Designing a minibinder against a mycobacterial TetR-like protein

The target is a TetR-like C-terminal domain-containing protein from Mycobacterium sp., and the sequence shown may be just one domain of it. Its site is a largely helical surface, rich in hydrophobic side chains, with polar and charged ones among them.

Target sequence: RRWPSKAELVLAAFIEGIRQIAIPPDTGTLRDDLLRVGELICQQGQQHASTIRAVLVEVARNPALNDVTQQFIEQRKALIAQILQQAAERGEIGQAAINDELWDLLPHYLIFRSIFPGRPPTRQTVQALVDKVILPSLIRPTE

Starting binder, 68 residues in three helices: SSSPFAFIFALFGGVDPDKLKKVLRKFRKKVEEILEEDADDDDDDEKESLRAILSIFNMMLDSLDAQQ

Structure prediction before any mutation:
């Protein structure tokens, strides 16, 4: 049992403020929704690469910020899960195909390439990841 | 568990930049007010955490403002 610090209270309120303005894409197809998300990740990662690296260093240096990072992760998982749930409701995928590991793949790979020098992701990178890896894993029956 | 930098970056990509700036400015002001009100407070760990949060908000705002 612990009392929340002023820092924790401010961050919790900030996270709630972000949640209220975060709207996942809803284009009508899973493929286009995933392509939209991937393209936004690449655009923002390349545009803000130095800032993202600096924020990661600051988070790594401050254990008090670790819980905040986990809350953001859960918030973004919920938004991406909404994309998958909508696709399942449209019949594009089965409910059993939804897999948490696939959610990390899209942002994790693209962000790493966006901030790691030498090989920035392109539109073709996003298309290949979505078309050749993610969608086949969600559509294919597991047998 | 997922990497925290993947989440921070996805947050930029999933939110309208103008709305994100407004939220960041609102909470930056809140942190600044707390630090001013607690200037004589001897809880150095709390102040260090608040300064780290302020630094993050400033870095994000500077990056978003530079897009113009």
């Amino acid at each position: 049992r612990r009392w929340p610090s002023k820092a924790e209270l401010v961050l919790a309120a900030f996270i709630e403020g972000i949640r209220q303005i975060a709207i996942p894409p809803d284009t009508g197809t899973l493929r286009d929704d995933l392509l939209r998300v991937g393209e936004l990740i690449c655009q923002q990662g390349q545009q803000h690469a130095s800032t993202i690296r600096a924020v990661l260093v600051e988070v790594a240096r401050n254990p008090a910020l670790n819980d905040v990072t986990q809350q953001f992760i859960e918030q973004r998982k919920a938004l991406i899960a909404q994309i998958l749930q909508q696709a399942a409701e449209r019949g594009e995928i089965g409910q059993a195909a939804i897999n948490d590991e696939l959610w990390d793949l899209l942002p994790h790979y693209l962000i790493f390439r966006s901030i790691f020098p030498g090989r920035p992701p392109t539109r073709q990178t996003v298309q290949a990841l979505v078309d050749k890896v993610i969608l086949p894993s969600l559509i294919r029956p597991t047998e | 568990s997922s990497s925290p930098f993947a989440f921070i970056f996805a947050l930029f990509g999933g939110v309208d930049p103008d709305k994100l700036k407004k939220v960041l400015r609102k909470f930056r002001k809140k942190v600044e007010e707390i630090l001013e009100e607690d200037a004589d407070d001897d809880d150095d760990d709390e102040k260090e955490s608040l300064r780290a949060i302020l630094s993050i908000f400033n870095m994000m705002l500077d990056s978003l403002d530079a897009q113009q």

Nothing here is measured at the bench: every structure and every outcome comes from computational prediction. Mutations are always in the binder, and each variant is made from and compared with the template, the best design up to that point.

1. Problem: Is the variant with Phe27 to Ser, in helix 2, predicted to be a poorer binder than the template? Solution: No, it is predicted to be better, and it becomes the template. The phenyl ring lies against target Ala13 and Phe14, whereas serine keeps only Phe14. Elsewhere, binder Val31 gains target Val10, and binder Phe9 loses target Ile41. Removing a bulky ring may let helix 2 settle more comfortably.

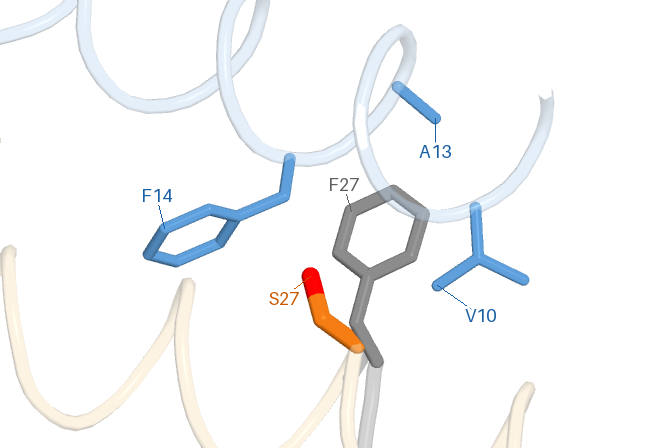
Phe27 to Ser beside target Val10, Ala13 and Phe14, with the old side chain gray, the new one orange and target residues blue. In every panel, a dashed line is a polar contact in that particular model; the description keeps to bonds found in a majority of the models.

2. Problem: True or false: Val23 to Asn, in helix 2, is expected to outperform the template. Solution: False, it is expected to underperform. Both side chains meet target Phe14, Gly17 and Ile18, so the likely difference is chemical: this greasy patch suits valine but offers an amide little to hydrogen-bond with.

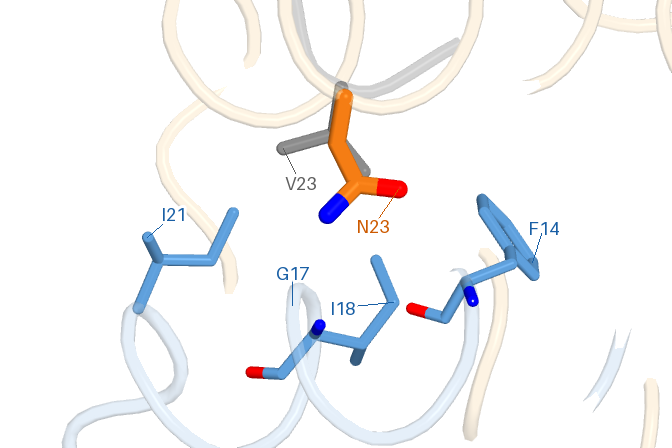
Val23 to Asn beside target Phe14, Gly17, Ile18 and Ile21.

3. Problem: Would adopting Lys19 to Gly, Leu20 to Thr and Val31 to Ala, all in helix 2, improve predicted binding? Solution: No, it is a lateral change. Glycine nearly gives up the lysine's contact with target Ile21, position 20 stays marginal, and alanine still reaches target Val10. The binder repositions: its Phe5 trades target Ile111 for Leu11, Val55 and Val59, while other helix 1 contacts lapse. Gains and losses may cancel.

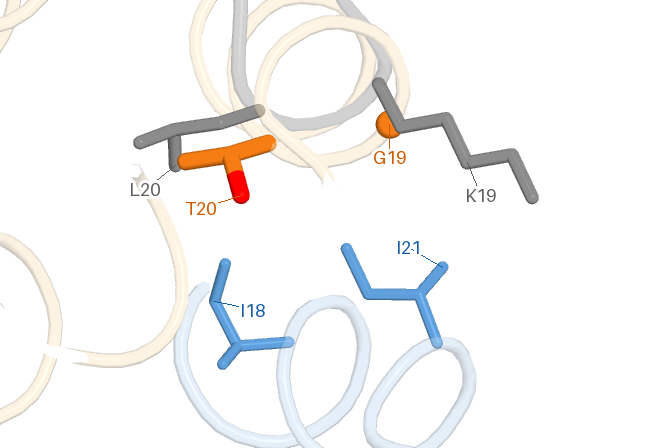
Leu20 to Thr and Lys19 to Gly beside target Ile18 and Ile21.

4. Problem: Does Glu46 to Asp, in helix 3, give a poorer binder in the prediction? Solution: No, an equivalent one. Glutamate hydrogen-bonds to the backbone of target Lys6. Aspartate keeps that bond and adds the Ala7 backbone, while binder Asp41 forms a salt bridge with target Lys6. Either acid seems to serve, and the extra contacts bring no clear advantage.

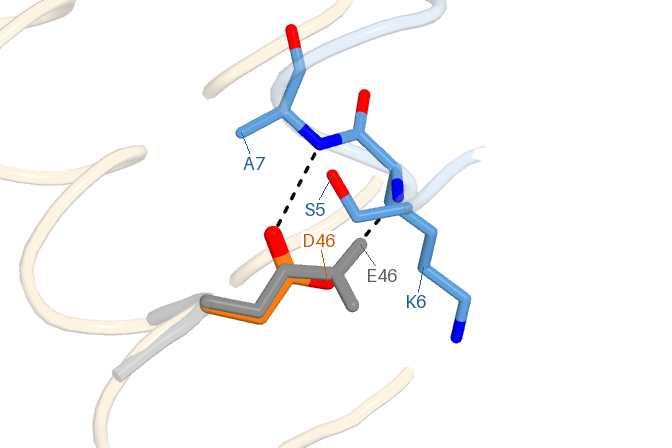
Glu46 to Asp beside target Ser5, Lys6 and Ala7.

5. Problem: True or false: Ile8 to Leu, in helix 1, would beat the template in modelled binding. Solution: False, the two tie. Each isomer rests against target Ile52, Val55 and Leu56, and this nonpolar patch appears indifferent to where the side chain branches.

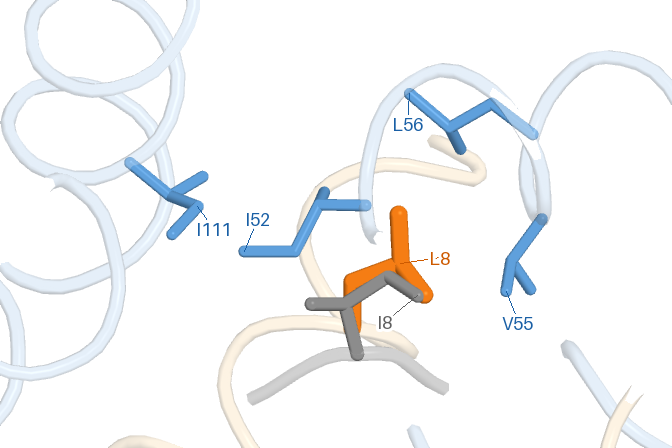
Ile8 to Leu beside target Ile52, Val55, Leu56 and Ile111.

6. Problem: Would taking on Phe7 to Met and Phe9 to Lys in helix 1, with Leu24 to Ile in helix 2, improve predicted binding? Solution: No, it is a large setback. Position 7 keeps target Val55 but loses Phe72, position 9 lets go of target Pro107 and Ile111, and position 24 stays on target Phe14. The binder moves, and its Phe5 and Phe12 shed contacts too. Losing two aromatic rings while adding a charge plausibly unseats helix 1, though this variant cannot assign the blame.

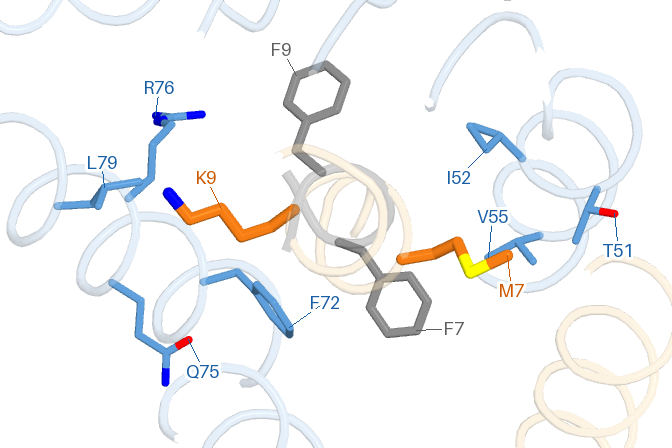
Phe7 to Met and Phe9 to Lys near target Val55, Phe72 and Leu79, with the old binder overlaid on the new pose.

7. Problem: Is the variant with Ala6 to Glu and Ala10 to Met in helix 1, plus Ile56 to Leu in helix 3, predicted to bind more poorly? Solution: Yes, more poorly. Where alanine hardly meets the target, glutamate reaches Ile73 and forms a salt bridge with Arg76, but sits near the like-charged Asp104. Methionine extends from target Phe72 to Gln75 and Arg76. Leucine keeps target Val55 and exchanges Glu58 for Leu65, as neighboring helix 3 contacts disappear. Repulsion or disturbed packing could outweigh the gains.

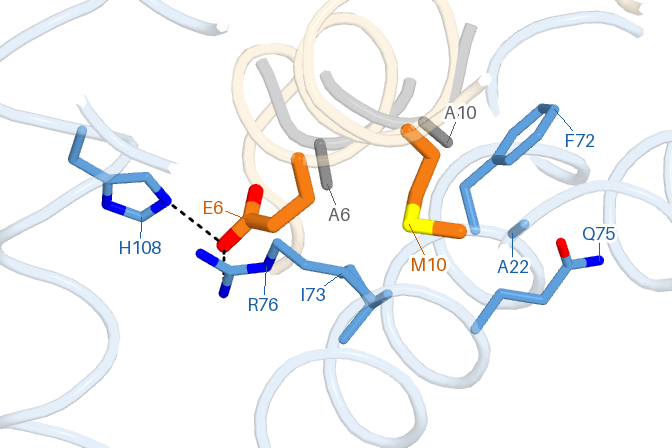
Ala10 to Met and Ala6 to Glu near target Phe72, Ile73, Gln75 and Arg76.

8. Problem: True or false: Val23 to Arg in helix 2, with Glu46 to Ser and Glu48 to Asp in helix 3, should outperform the template computationally. Solution: False, it underperforms. Arginine brings a charge to valine's place on target Phe14, Gly17 and Ile18. Serine loses the backbone hydrogen bond to target Lys6, and position 48 still only grazes target Asn62. The first two mutations are both suspects, and the first echoes the polar replacement in variant 2.

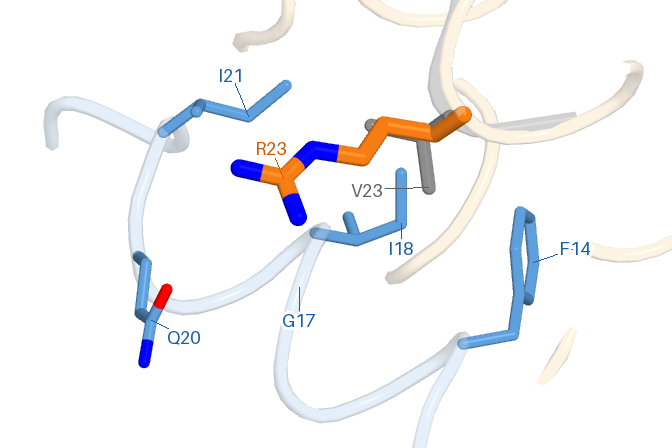
Val23 to Arg beside target Phe14, Gly17, Ile18 and Ile21.

9. Problem: Would switching to Leu24 to Ile alone improve predicted binding? Solution: No, it is a sideways step. Both aliphatic side chains lean on target Phe14 from helix 2. This suggests that the setback in variant 6 comes mainly from its helix 1 mutations.

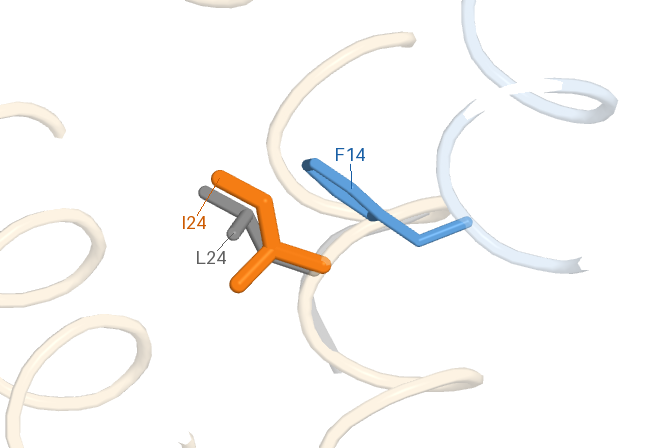
Leu24 to Ile beside target Phe14.

10. Problem: Is Phe12 to Asn, in helix 1, expected to weaken binding? Solution: No, it is expected to be equivalent. The ring spans target Gln44, His48 and Ile52, while asparagine keeps only Gln44. The ring's wider reach seems dispensable, perhaps because this partly polar spot also suits a small polar group.

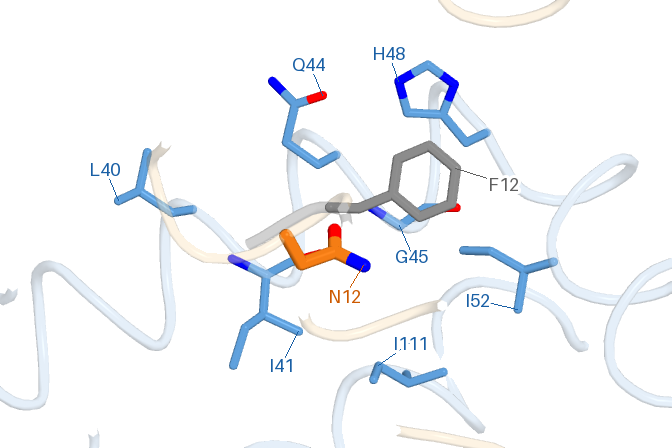
Phe12 to Asn near target Gln44, His48 and Ile52.

11. Problem: True or false: Ser63 to Gln, in helix 3, is predicted to outdo the template. Solution: False, it is predicted to fall far short. Serine fits against target Thr51 and hydrogen-bonds to both it and His48. Glutamine loses those bonds and merely brushes His48. Although polar too, it is probably too long for a space that suits a short hydroxyl side chain.

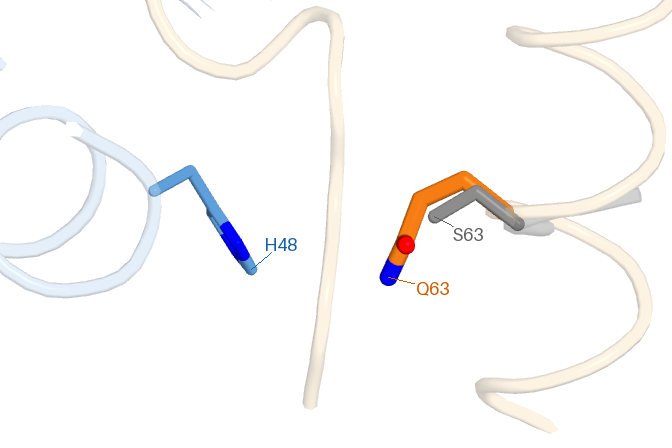
Ser63 to Gln beside target His48, with the old binder overlaid on the new pose.

12. Problem: Would moving to Ile8 to Val and Phe9 to Met in helix 1, with Ser49 to Asn in helix 3, improve modelled binding? Solution: No, it comes out about level. Position 8 loses its hold on target Ile52, Val55 and Leu56, and position 9 on Pro107 and Ile111. Asparagine makes firmer contact than serine with target Ala64. The contacts do not readily explain the tie, but losing the Phe9 ring is evidently not always costly.

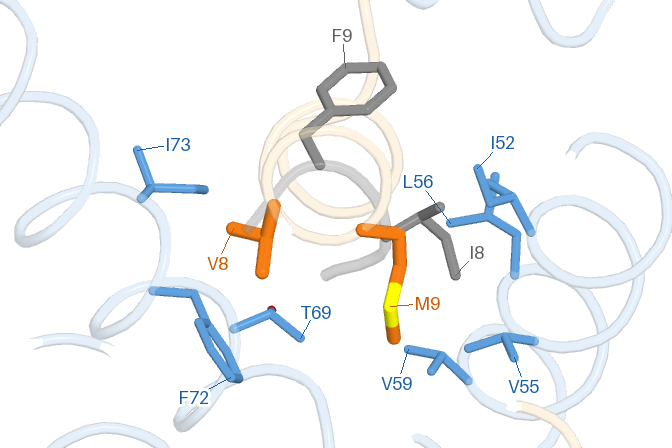
Phe9 to Met and Ile8 to Val near target Ile52, Val55, Leu56 and Phe72, with the old binder overlaid on the new pose.

13. Problem: Do Ser2 to Thr in the N-terminal loop, with Leu24 to Phe and Ile34 to Tyr in helix 2, make a poorer predicted binder? Solution: No, a comparable one. Threonine firms up a glancing contact with target Ile73, phenylalanine stays on target Phe14, and tyrosine adds target Val10 to Lys6. The salt bridge to target Lys6 passes from binder Asp38 to Glu37. The extra bulk seems to be accommodated without benefit.

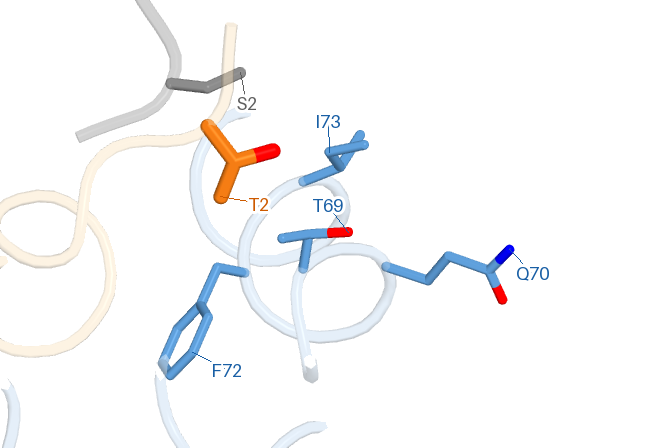
Ser2 to Thr near target Thr69, Gln70, Phe72 and Ile73.

14. Problem: True or false: Asp38 to Tyr, in helix 2, would surpass the template in computed binding. Solution: False, they finish about even. Tyrosine still lies against target Lys6 but cannot form aspartate's salt bridge. That ion pair may be worth little, as is common where water competes for the charges.

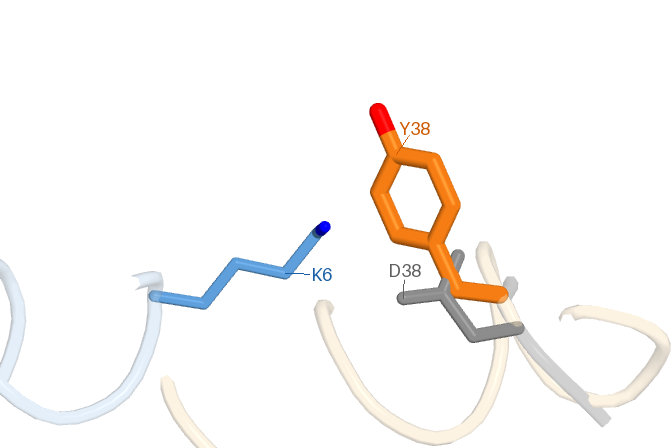
Asp38 to Tyr beside target Lys6.

15. Problem: Would Ser3 to Gly, at the start of helix 1, be a predicted improvement? Solution: No, it is a lateral move. Serine only skims target His108, and glycine only skims target Thr69, so in this template there appears to be little to lose.

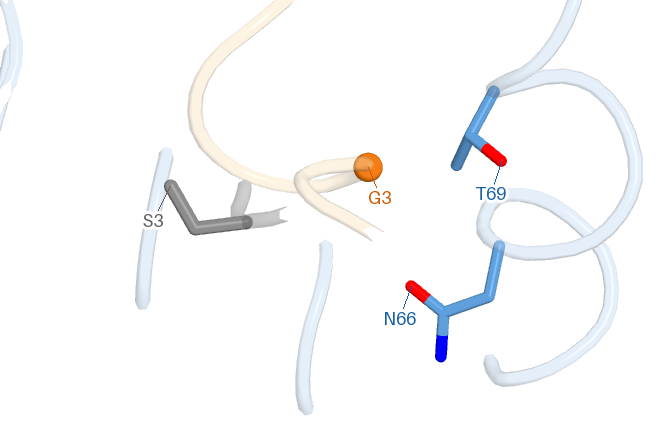
Ser3 to Gly near target Asn66 and Thr69, with the old binder overlaid on the new pose.

16. Problem: Is the variant with Ala6 to Ile and Phe12 to Thr in helix 1, plus Asp45 to Arg in helix 3, modelled as a poorer binder? Solution: No, as a better one, and it becomes the template. Isoleucine turns a marginal position into a largely hydrophobic contact with target Phe14, Ile15 and Thr69. Threonine keeps only target Gln44, as asparagine does in variant 10. Arginine, replacing an unengaged aspartate, meets target Ala64 and forms a salt bridge with Asp67. Binder Ser3 also hydrogen-bonds to target Thr69, and binder Phe7 reaches target Phe14. Positions 6 and 45 are plausible contributors, but neither is tested alone.

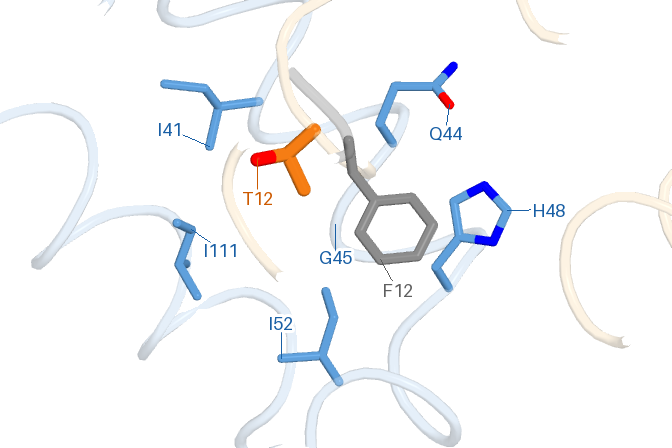
Phe12 to Thr near target Gln44, His48 and Ile52.

17. Problem: True or false: Ile8 to Ala, in helix 1, is expected to outperform this template. Solution: False, a tie is expected. Alanine keeps target Ile52 but gives up Leu56 and Ile111, and the binder's Ser3 hydrogen bond is lost. Binder Phe5 picks up target Leu56 and binder Phe7 reaches target Val59, so neighbors may compensate for the smaller side chain.

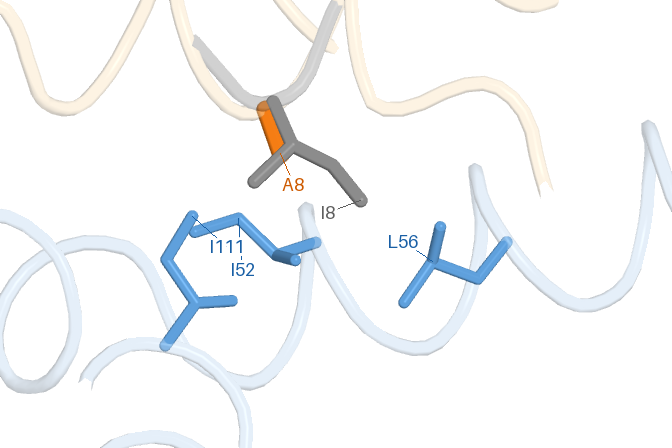
Ile8 to Ala beside target Ile52, Leu56 and Ile111.

18. Problem: Would exchanging the template for its Lys30 to Leu variant, in helix 2, improve predicted binding? Solution: No, it makes little difference. Lysine has no lasting partner on the target, whereas leucine reaches Val10. Binder Val31 and Phe57 already contact that valine, so further cover may add little.

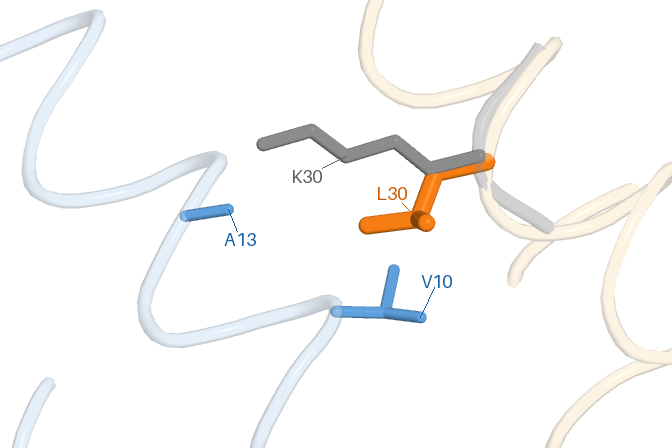
Lys30 to Leu beside target Val10 and Ala13.

The best design overall is variant 16, which carries Ala6 to Ile, Phe12 to Thr, Phe27 to Ser and Asp45 to Arg. It is predicted to bind far better than the starting design, with a confidently modelled interface.

Final sequence: SSSPFIFIFALTGGVDPDKLKKVLRKSRKKVEEILEEDADDDDDREKESLRAILSIFNMMLDSLDAQQ

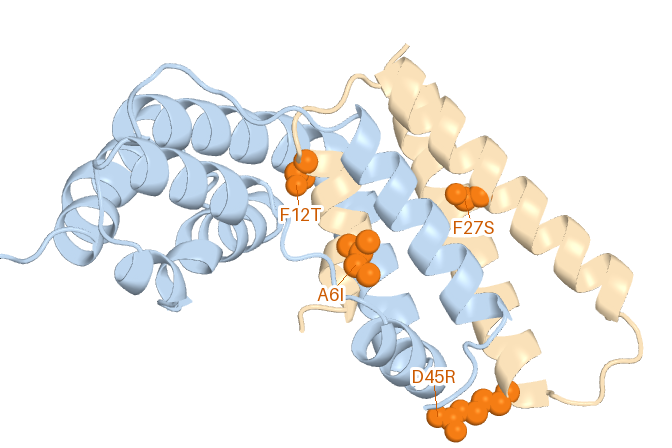
The whole final complex, with the target pale blue, the binder pale orange and the side chains that differ from the start as orange spheres.

What does this target want from a binder? The predictions favor hydrophobic cover around target Phe14, supplied by binder Ile6, Phe7, Val23, Leu24 and Phe57, with a small serine preferred to phenylalanine at position 27. Binder Ile53, Ile56 and Met59 extend the nonpolar contact to target Leu11, Leu65 and Val55. Among polar contacts, the clearest preference is for binder Ser63, hydrogen-bonded to target His48 and Thr51. Either acid at binder position 46 suits the target Lys6 backbone, and binder Arg45 facing target Asp67 belongs to a favorable combination. Binder positions 8, 12, 24 and 38 tolerate the alternatives tried singly.

The predictions argue against a polar or charged side chain at binder position 23 and a longer one such as glutamine at 63. Less certainly, since these mutations come in groups, they discourage glutamate at 6, serine at 46, and methionine at 7 together with lysine at 9. Throughout, they favor a good match of size and chemistry over simply adding contacts.